User: An aspartate in a loop of the target, an SCP2 sterol-binding domain-containing protein from Nocardia, draws arginines from this nanobody into salt bridges. What surrounds it?

Target: MTRTLVLHAIFAEMPLRLLGDRVSGVESVVCWRIGQPQQVWTVTVAGAACTVHEGNSTVRPTVTLELETVPFLRMIAGQVGGMALMTTGRLRIKGSLTAARKIEDWFARD

Starting nanobody: DVQLQASGGGSVQAGGSLRLSCVASQNIDTFISLGWYRQVPGSQRERVALIMADVIIYAGSVEGRFTISRDNAKNSIYLQMNNLKPEDSAVYYCRARSFGEYWGQGTQVTVSS

Here is the predicted structure of the unmutated complex.
Amino acid sequence: MTRTLVLHAIFAEMPLRLLGDRVSGVESVVCWRIGQPQQVWTVTVAGAACTVHEGNSTVRPTVTLELETVPFLRMIAGQVGGMALMTTGRLRIKGSLTAARKIEDWFARD
Amino acid sequence: DVQLQASGGGSVQAGGSLRLSCVASQNIDTFISLGWYRQVPGSQRERVALIMADVIIYAGSVEGRFTISRDNAKNSIYLQMNNLKPEDSAVYYCRARSFGEYWGQGTQVTVSS
């Protein structure tokens, strides 16, 4: 499966991996910008539910996360944390840093 | 329903090599990830190697010694294990993941000093 297809499948399954008890009271719109050319994904977490669509958010995102495809896949696999990617300049964060730090805990790990 | 059949385990002296195989009942190019995990009694199952698209990831303890590969035509994934150490002794499980996850039955690897 290509990197493009793997990214589509990863985002499609995110609602199935949401940990409802970790997202009580969460209302966040998370925009992911991955790779070159960029794939853009909007993930909305509200009311212990998750929706996902390809493309930009229609509202101002709580946080925008930008990184290359390989670092993203390594992060999804748990090989590298989001904090390490941020401190090495491989993950750029625009918006709420608090939301960015919590996102990894909202979803069941692989 | 996907079935995974693991094989190739056995006993070997430290410094030796083994090659594990895992055959899937369907096309492995349909999975998000393909991997090998291992477990010793009383511990959690740990990831050894993973393939996601063209990205390969190894546990630090096996990097440089183990090689994961696949053959889509044979619906198979492999783990070549070189320079084996006693701490590599475990039951090794292959895993394939899409919206669900599928595990092989495990194959025992035993490395004696």
């Amino acid at each position: 499966m290509t990197r493009t297809l793997v990214l589509h499948a990863i985002f499609a399954e995110m609602p199935l991996r949401l940990l409802g008890d970790r997202v009580s009271g969460v209302e966040s719109v998370v925009c992911w910008r991955i790779g070159q050319p960029q794939q853009v994904w909007t993930v909305t977490v509200a009311g212990a539910a998750c929706t996902v669509h390809e493309g930009n958010s229609t509202v101002r995102p709580t946080v925008t996360l930008e990184l290359e495809t390989v670092p993203f896949l390594r992060m999804i696999a748990g090989q590298v944390g989001g904090m390490a990617l941020m401190t090495t300049g491989r993950l750029r964060i625009k918006g709420s840093l608090t939301a960015a730090r919590k996102i990894e805990d909202w979803f069941a790990r692989d | 329903d996907v079935q995974l059949q693991a094989s190739g385990g056995g006993s070997v002296q430290a410094g030796g090599s083994l090659r594990l195989s895992c055959v899937a009942s369907q096309n492995i190019d349909t999975f998000i990830s393909l991997g090998w995990y291992r477990q010793v009694p009383g511990s959690q199952r740990e990831r050894v190697a993973l393939i996601m698209a063209d990205v390969i990831i190894y546990a630090g303890s096996v990097e440089g010694r183990f090689t994961i590969s696949r053959d889509n035509a044979k619906n198979s994934i492999y783990l070549q294990m070189n320079n084996l150490k006693p701490e590599d002794s475990a039951v090794y499980y292959c895993r394939a993941r899409s919206f669900g996850e599928y595990w092989g039955q495990g194959t025992q690897v035993t490395v004696s000093s």

Model: That is the target's Asp110, paired with the binder's Arg95 and Arg97 in CDR3. Nearby, CDR2 lies against target helices bearing Val6, Val70 and Leu73. Numbering runs sequentially along each chain, without an antibody scheme. All structures and outcomes here are model predictions, untested by experiment.

User: Each round makes swaps in the parent, the best design so far. First is R97S+F99W. The binder's Arg97 bridges to the target's Glu13 and Asp110, and its Phe99 rests on Ala12 and Glu13. Is binding expected to be kept, gained or lost?

Model: Likely lost, by a wide margin. No reliable binding pose emerges. Serine cannot form those salt bridges and tryptophan adds bulk, but their effects are not separated.

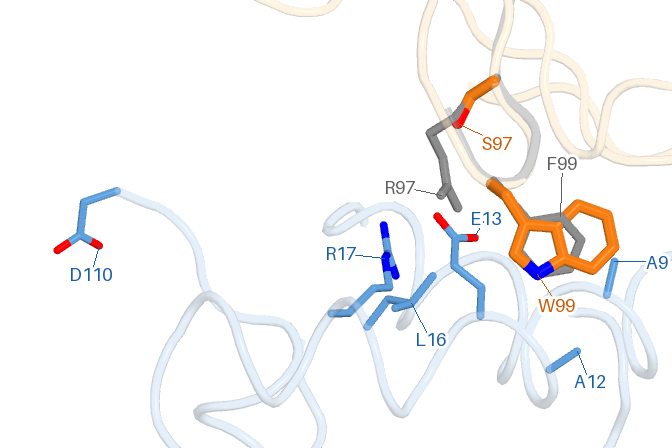
R97S+F99W near target Glu13 and Asp110, with old side chains gray, new ones orange and target residues blue. Throughout, dashed lines are the polar contacts of just the one model drawn; the text follows the consensus of the predictions, so the two can differ.

User: Is I56P+F99L better, worse or the same? Besides the Phe99 change, it replaces CDR2's Ile56, which grazes the target's Arg74.

Model: Better, by prediction, so it becomes the parent. Pro56 still grazes Arg74, Leu99 brushes Glu13 and Leu16, and the binder's Met52 gains contact with Ile10. Proline may stiffen the loop, but either swap could be responsible.

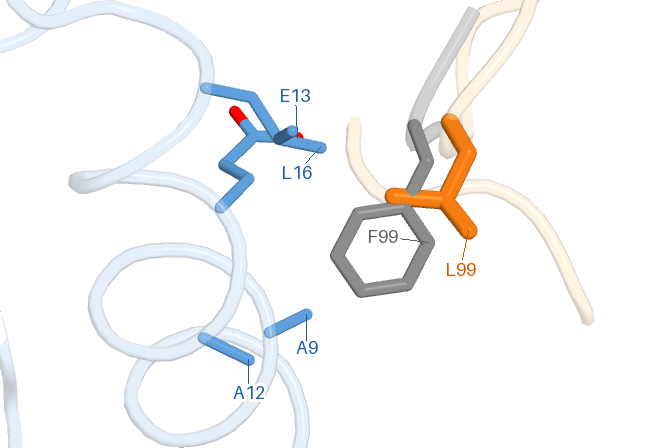
F99L beside target Ala12, Glu13 and Leu16.

User: Would M52I+R97S compromise the hold? Met52, in CDR2, lies against the target's Ile10 and Leu73, and Arg97 has its salt bridges.

Model: Yes, severely, the model suggests. It finds no convincing pose. Branched isoleucine may fit poorly, though losing Arg97 could be enough.

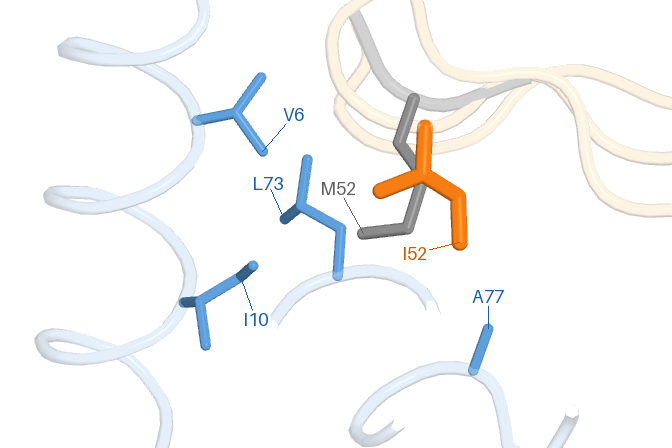
M52I laid onto the parent's pose, near target Ile10 and Leu73.

User: Is M52N alone, at that same Ile10 and Leu73 contact, expected to increase affinity?

Model: No, a large decrease is expected, with no dependable pose. A short polar amide probably cannot replace methionine's long, greasy chain in this hydrophobic patch.

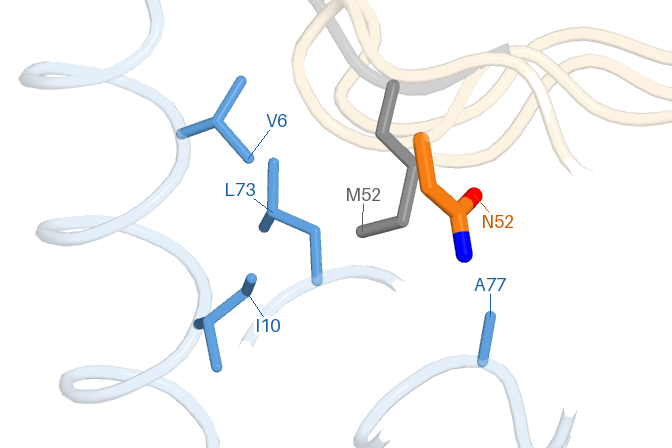
M52N laid onto the parent's pose, near target Ile10 and Leu73.

User: Could R97M give a tighter hold? Arg97 pairs with Glu13 and Asp110 but also sits near the target's like-charged Arg17.

Model: No, a much looser one is predicted. Met97 only skims Arg17, and both its salt bridges are gone. Leu99 gains a backbone hydrogen bond to Glu13, while Met52 leaves Ile10. Attraction to the acids apparently outweighs any repulsion from Arg17.

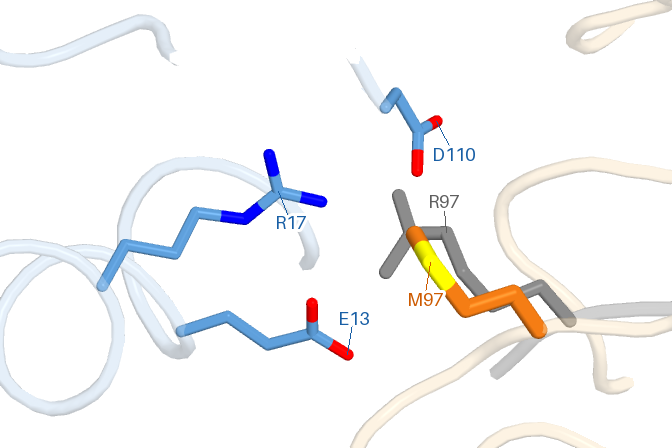
R97M among target Glu13, Arg17 and Asp110.

User: Does A53E+Y58F make a weaker binder? In CDR2, Ala53 sits against the target's Arg3, and Tyr58's backbone hydrogen-bonds to Gln79.

Model: Yes, far weaker in the prediction, with no trustworthy pose. Phenylalanine keeps the same backbone, so I suspect glutamate is too large for alanine's spot, despite the positive Arg3 nearby.

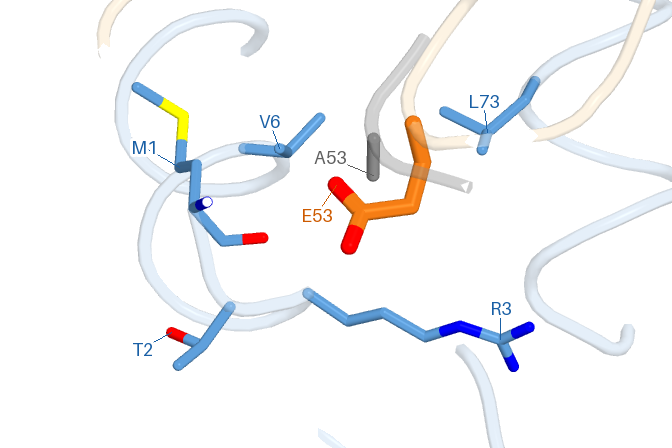
A53E near target Arg3, Val6 and Leu73.

User: Should I57M keep, gain or lose binding? CDR2's Ile57 touches the target's Arg74, Ala77 and Gln79.

Model: It is likely to gain a great deal, and becomes the parent. Met57 keeps those contacts and adds Leu73, probably because its unbranched chain reaches farther along the helix. Leu99 settles on Leu16, Met52 trades Ile10 for Ala77, and the binder's Arg47 stops packing against Ala77.

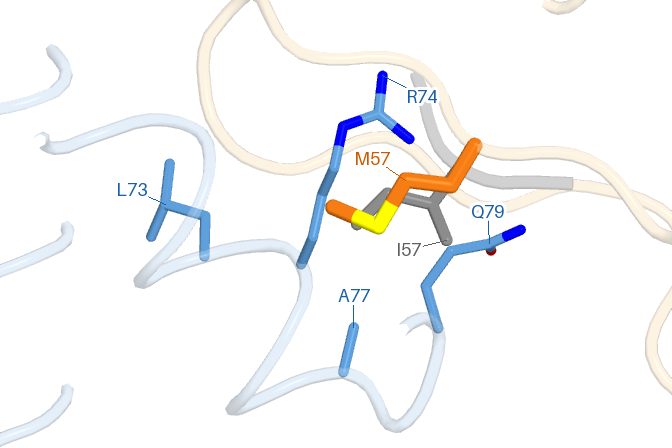
I57M against target Leu73, Arg74, Ala77 and Gln79.

User: How does A53P+Y58S compare with the parent? Ala53 now contacts Arg3 and Val6, and Tyr58 retains its backbone bond to Gln79.

Model: Far worse, as modelled, and no pose is credible. Proline might distort the CDR2 turn, but this pair alone cannot assign the blame.

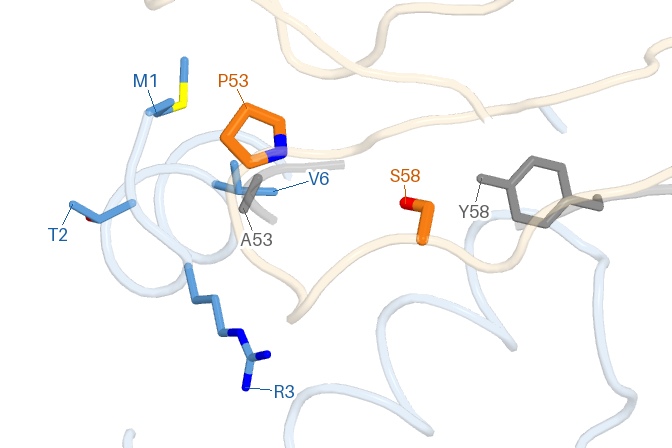
A53P+Y58S laid onto the parent's pose, with target Arg3 and Val6.

User: Would L50I+M57H compromise the hold? The binder's Leu50 brushes Ala77, and Met57 spans Leu73, Arg74, Ala77 and Gln79.

Model: Yes, it is predicted to suffer badly, with no clear pose. Histidine's rigid, polar ring may suit that surface poorly, although L50I could contribute.

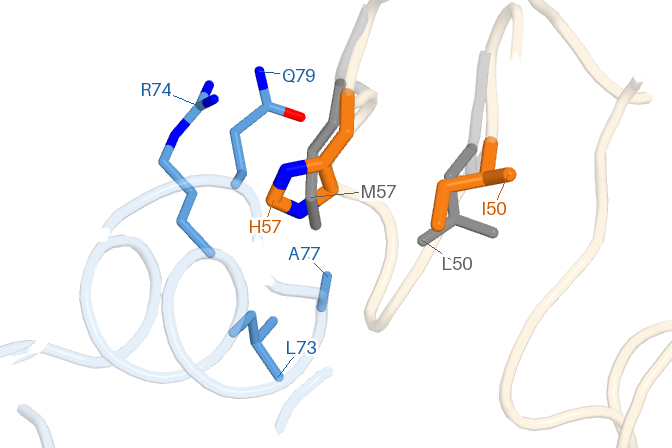
L50I+M57H laid onto the parent's pose, near target Leu73 and Ala77.

User: Is T30S expected to increase affinity? Thr30, in CDR1, just reaches the target's Met1.

Model: No, little change is expected, and the parent stays. Ser30 makes the same faint contact, so threonine's methyl group seems dispensable.

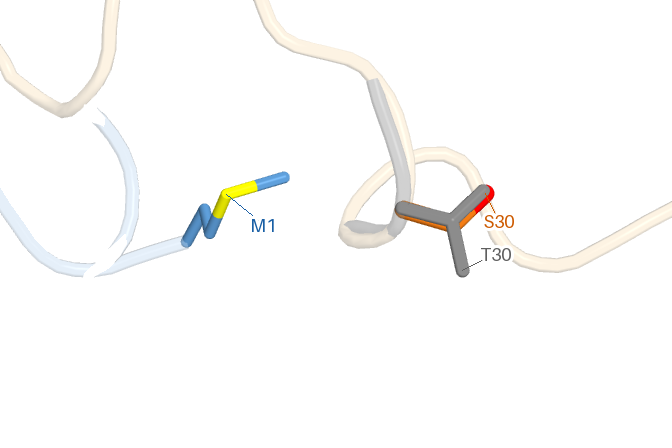
T30S beside target Met1.

User: Could D29K+R97K tighten the hold? CDR1's Asp29 touches Met1 and hydrogen-bonds to its backbone, while Arg97 bridges to Glu13 and Asp110.

Model: No, the predicted hold is looser. Lys29 loses the hydrogen bond. Lys97 touches Asp110 and stays near Arg17 but forms neither salt bridge. Arginine's broad, forked tip may matter as well as its charge, though both swaps remove interactions.

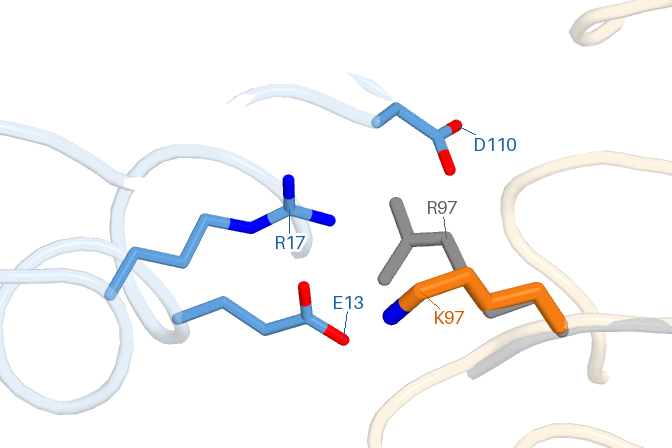
R97K among target Glu13, Arg17 and Asp110.

User: Does D54N+L99N weaken the binder? CDR2's Asp54 forms a salt bridge with Arg3, and Leu99 leans on Leu16.

Model: Yes, greatly, according to the model. Asn54 makes no lasting contact, Asn99 only grazes Glu13, and Met52 leaves Ala77. A charge pair and a hydrophobic contact vanish together, and either could matter.

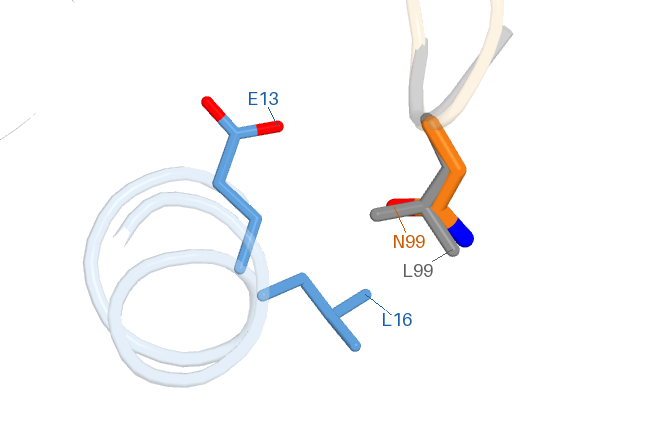
L99N near target Glu13 and Leu16.

User: Does Y58S alone, where the backbone bonds to Gln79, keep, gain or lose binding?

Model: It is likely to keep it, and the parent stays. Ser58 preserves the bond, which needs no particular side chain, and Leu50 takes over Met52's contact with Ala77. This points to proline as the trouble in A53P+Y58S.

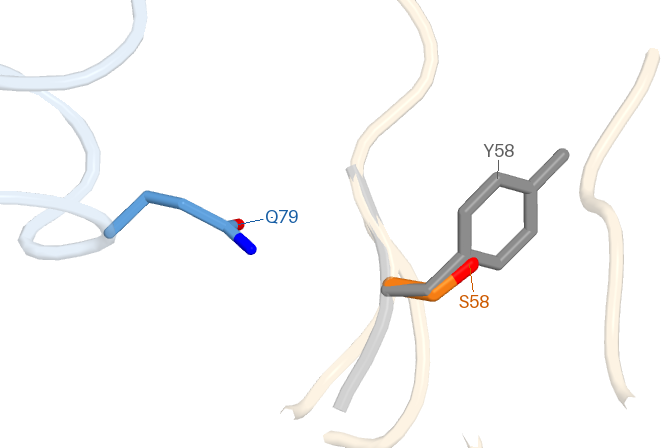
Y58S beside target Gln79.

User: Is L99H better, worse or the same, given Leu99's contact with Leu16?

Model: About the same, by prediction, so leucine stays. His99 also rests on Leu16, suggesting that this position accepts a somewhat polar side chain of sufficient size.

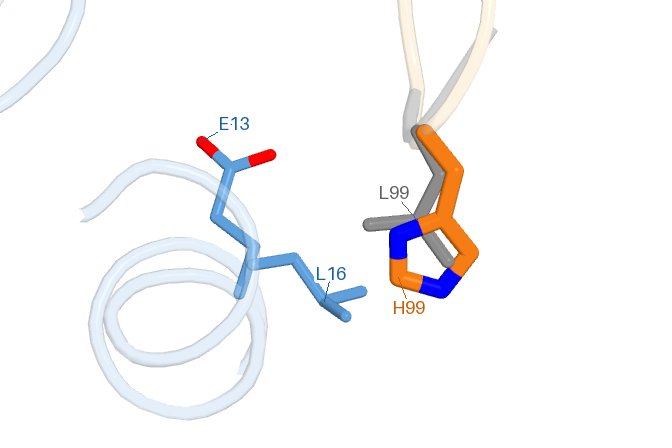
L99H near target Glu13 and Leu16.

User: Would S33G+E101K compromise the hold? CDR1's Ser33 lightly touches Asp110, and CDR3's Glu101 has no stable target contact.

Model: Unlikely; the predicted hold tightens, making this the parent. Lys101 forms a salt bridge with Asp110, while Gly33 makes no lasting contact. Arg97 keeps its bridges but packs less against Asp110, and Met52 moves from Leu73 and Ala77 to Ile10. Reversing the charge near an acid plausibly helps, though glycine may share the credit.

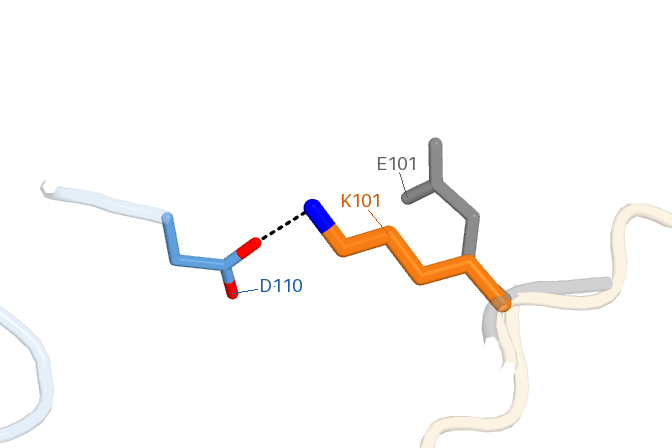
E101K beside target Asp110.

User: Is I32V+S98Y expected to raise affinity? CDR1's Ile32 sits on the target's Ala9, and CDR3's Ser98 skims Glu13.

Model: No, a decrease is expected. Val32 only brushes Met1, Val6, Ala9 and Ile10, while Tyr98 now lies on Ala9. Valine may be too short, or tyrosine may crowd it.

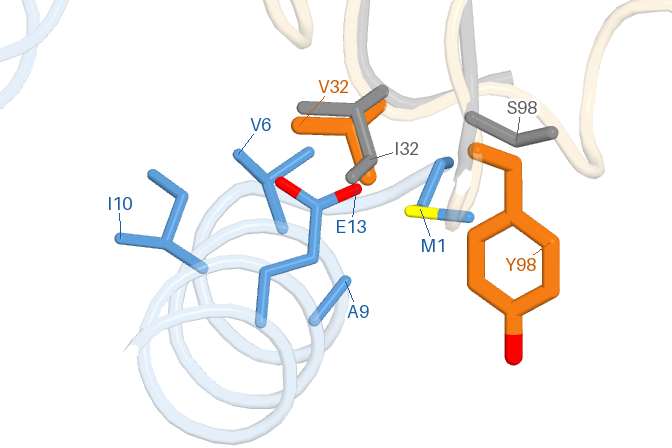
I32V+S98Y near target Val6, Ala9, Ile10 and Glu13.

User: Could F31W give a tighter hold? Phe31, in CDR1, grazes Met1.

Model: No, the modelled hold is much looser. Trp31 brushes Val6, Asp29 loses its bond to Met1, and Met57 leaves Leu73. Met52 shifts to Leu73 and Ile76 as Ile32 takes over Ile10. The larger ring seems to push the interface out of register.

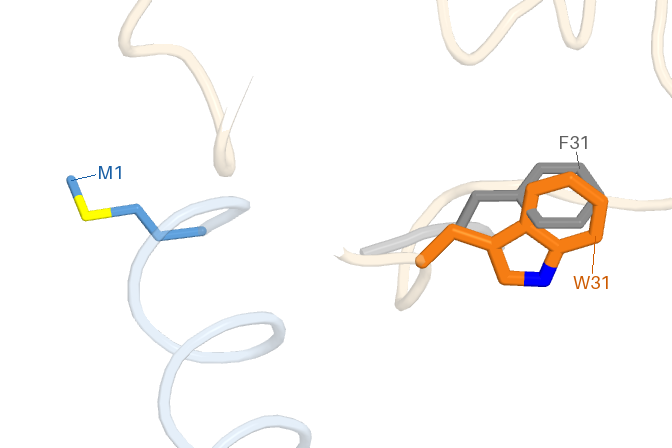
F31W near target Met1.

User: Does D29L+P56V make a weaker binder? Asp29 bonds to Met1's backbone, and Pro56 lightly touches Arg74.

Model: Yes, it is predicted to be weaker. Leu29 cannot make aspartate's hydrogen bond, and Met57 loses Leu73. Val56 gains a backbone bond to Arg74, which apparently does not compensate. Neither swap is isolated.

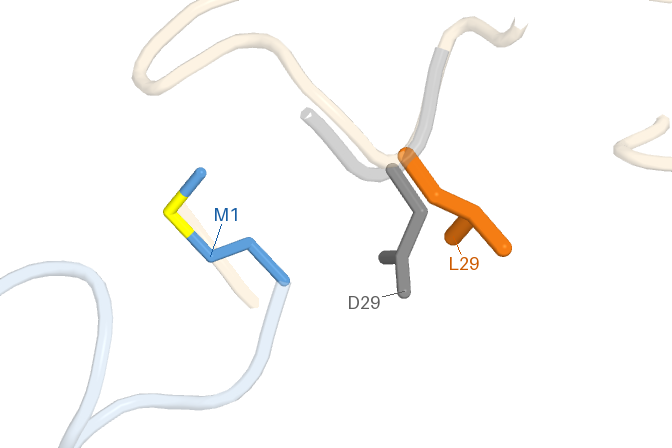
D29L beside target Met1.

User: Which design comes out best?

Model: The one carrying S33G+I56P+I57M+F99L+E101K. It is predicted to bind far better than the start, with a confidently modelled interface.

Final nanobody: DVQLQASGGGSVQAGGSLRLSCVASQNIDTFIGLGWYRQVPGSQRERVALIMADVPMYAGSVEGRFTISRDNAKNSIYLQMNNLKPEDSAVYYCRARSLGKYWGQGTQVTVSS

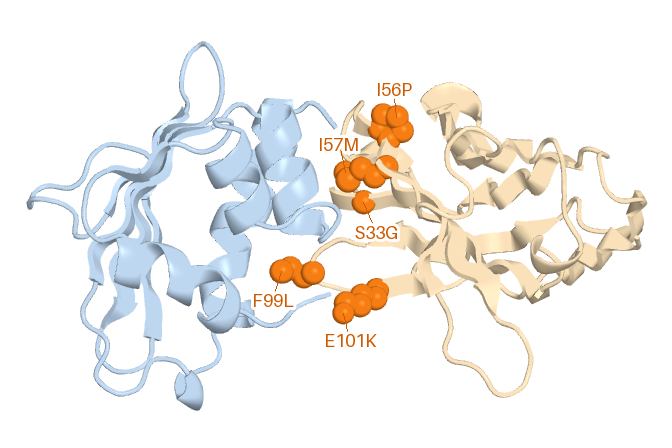
The final complex, with the target pale blue, the binder pale orange and the changed side chains as orange spheres.

User: What does this target want from a binder?

Model: The predictions favor positive charge facing the target's Glu13 and Asp110: the binder's Arg97 above all, alongside Arg95 and probably Lys101. They also favor flexible hydrophobic chains on the helices, with Met57 across Leu73 to Gln79, Met52 on Ile10 and the smaller Val55 against Val70 and Leu73.

Around these, the favored design keeps Asp54 for Arg3, Asp29 for Met1's backbone, Ile32 on Ala9 and a small Ala53, though their swaps all come in pairs. Arg47 hydrogen-bonds to Ala77's backbone. Binder positions 30 and 58 tolerate serine, and 99 takes leucine or histidine against Leu16.

The predictions argue against removing the charge at 97, a short polar residue at 52, tryptophan at 31 and, less directly, proline or glutamate at 53.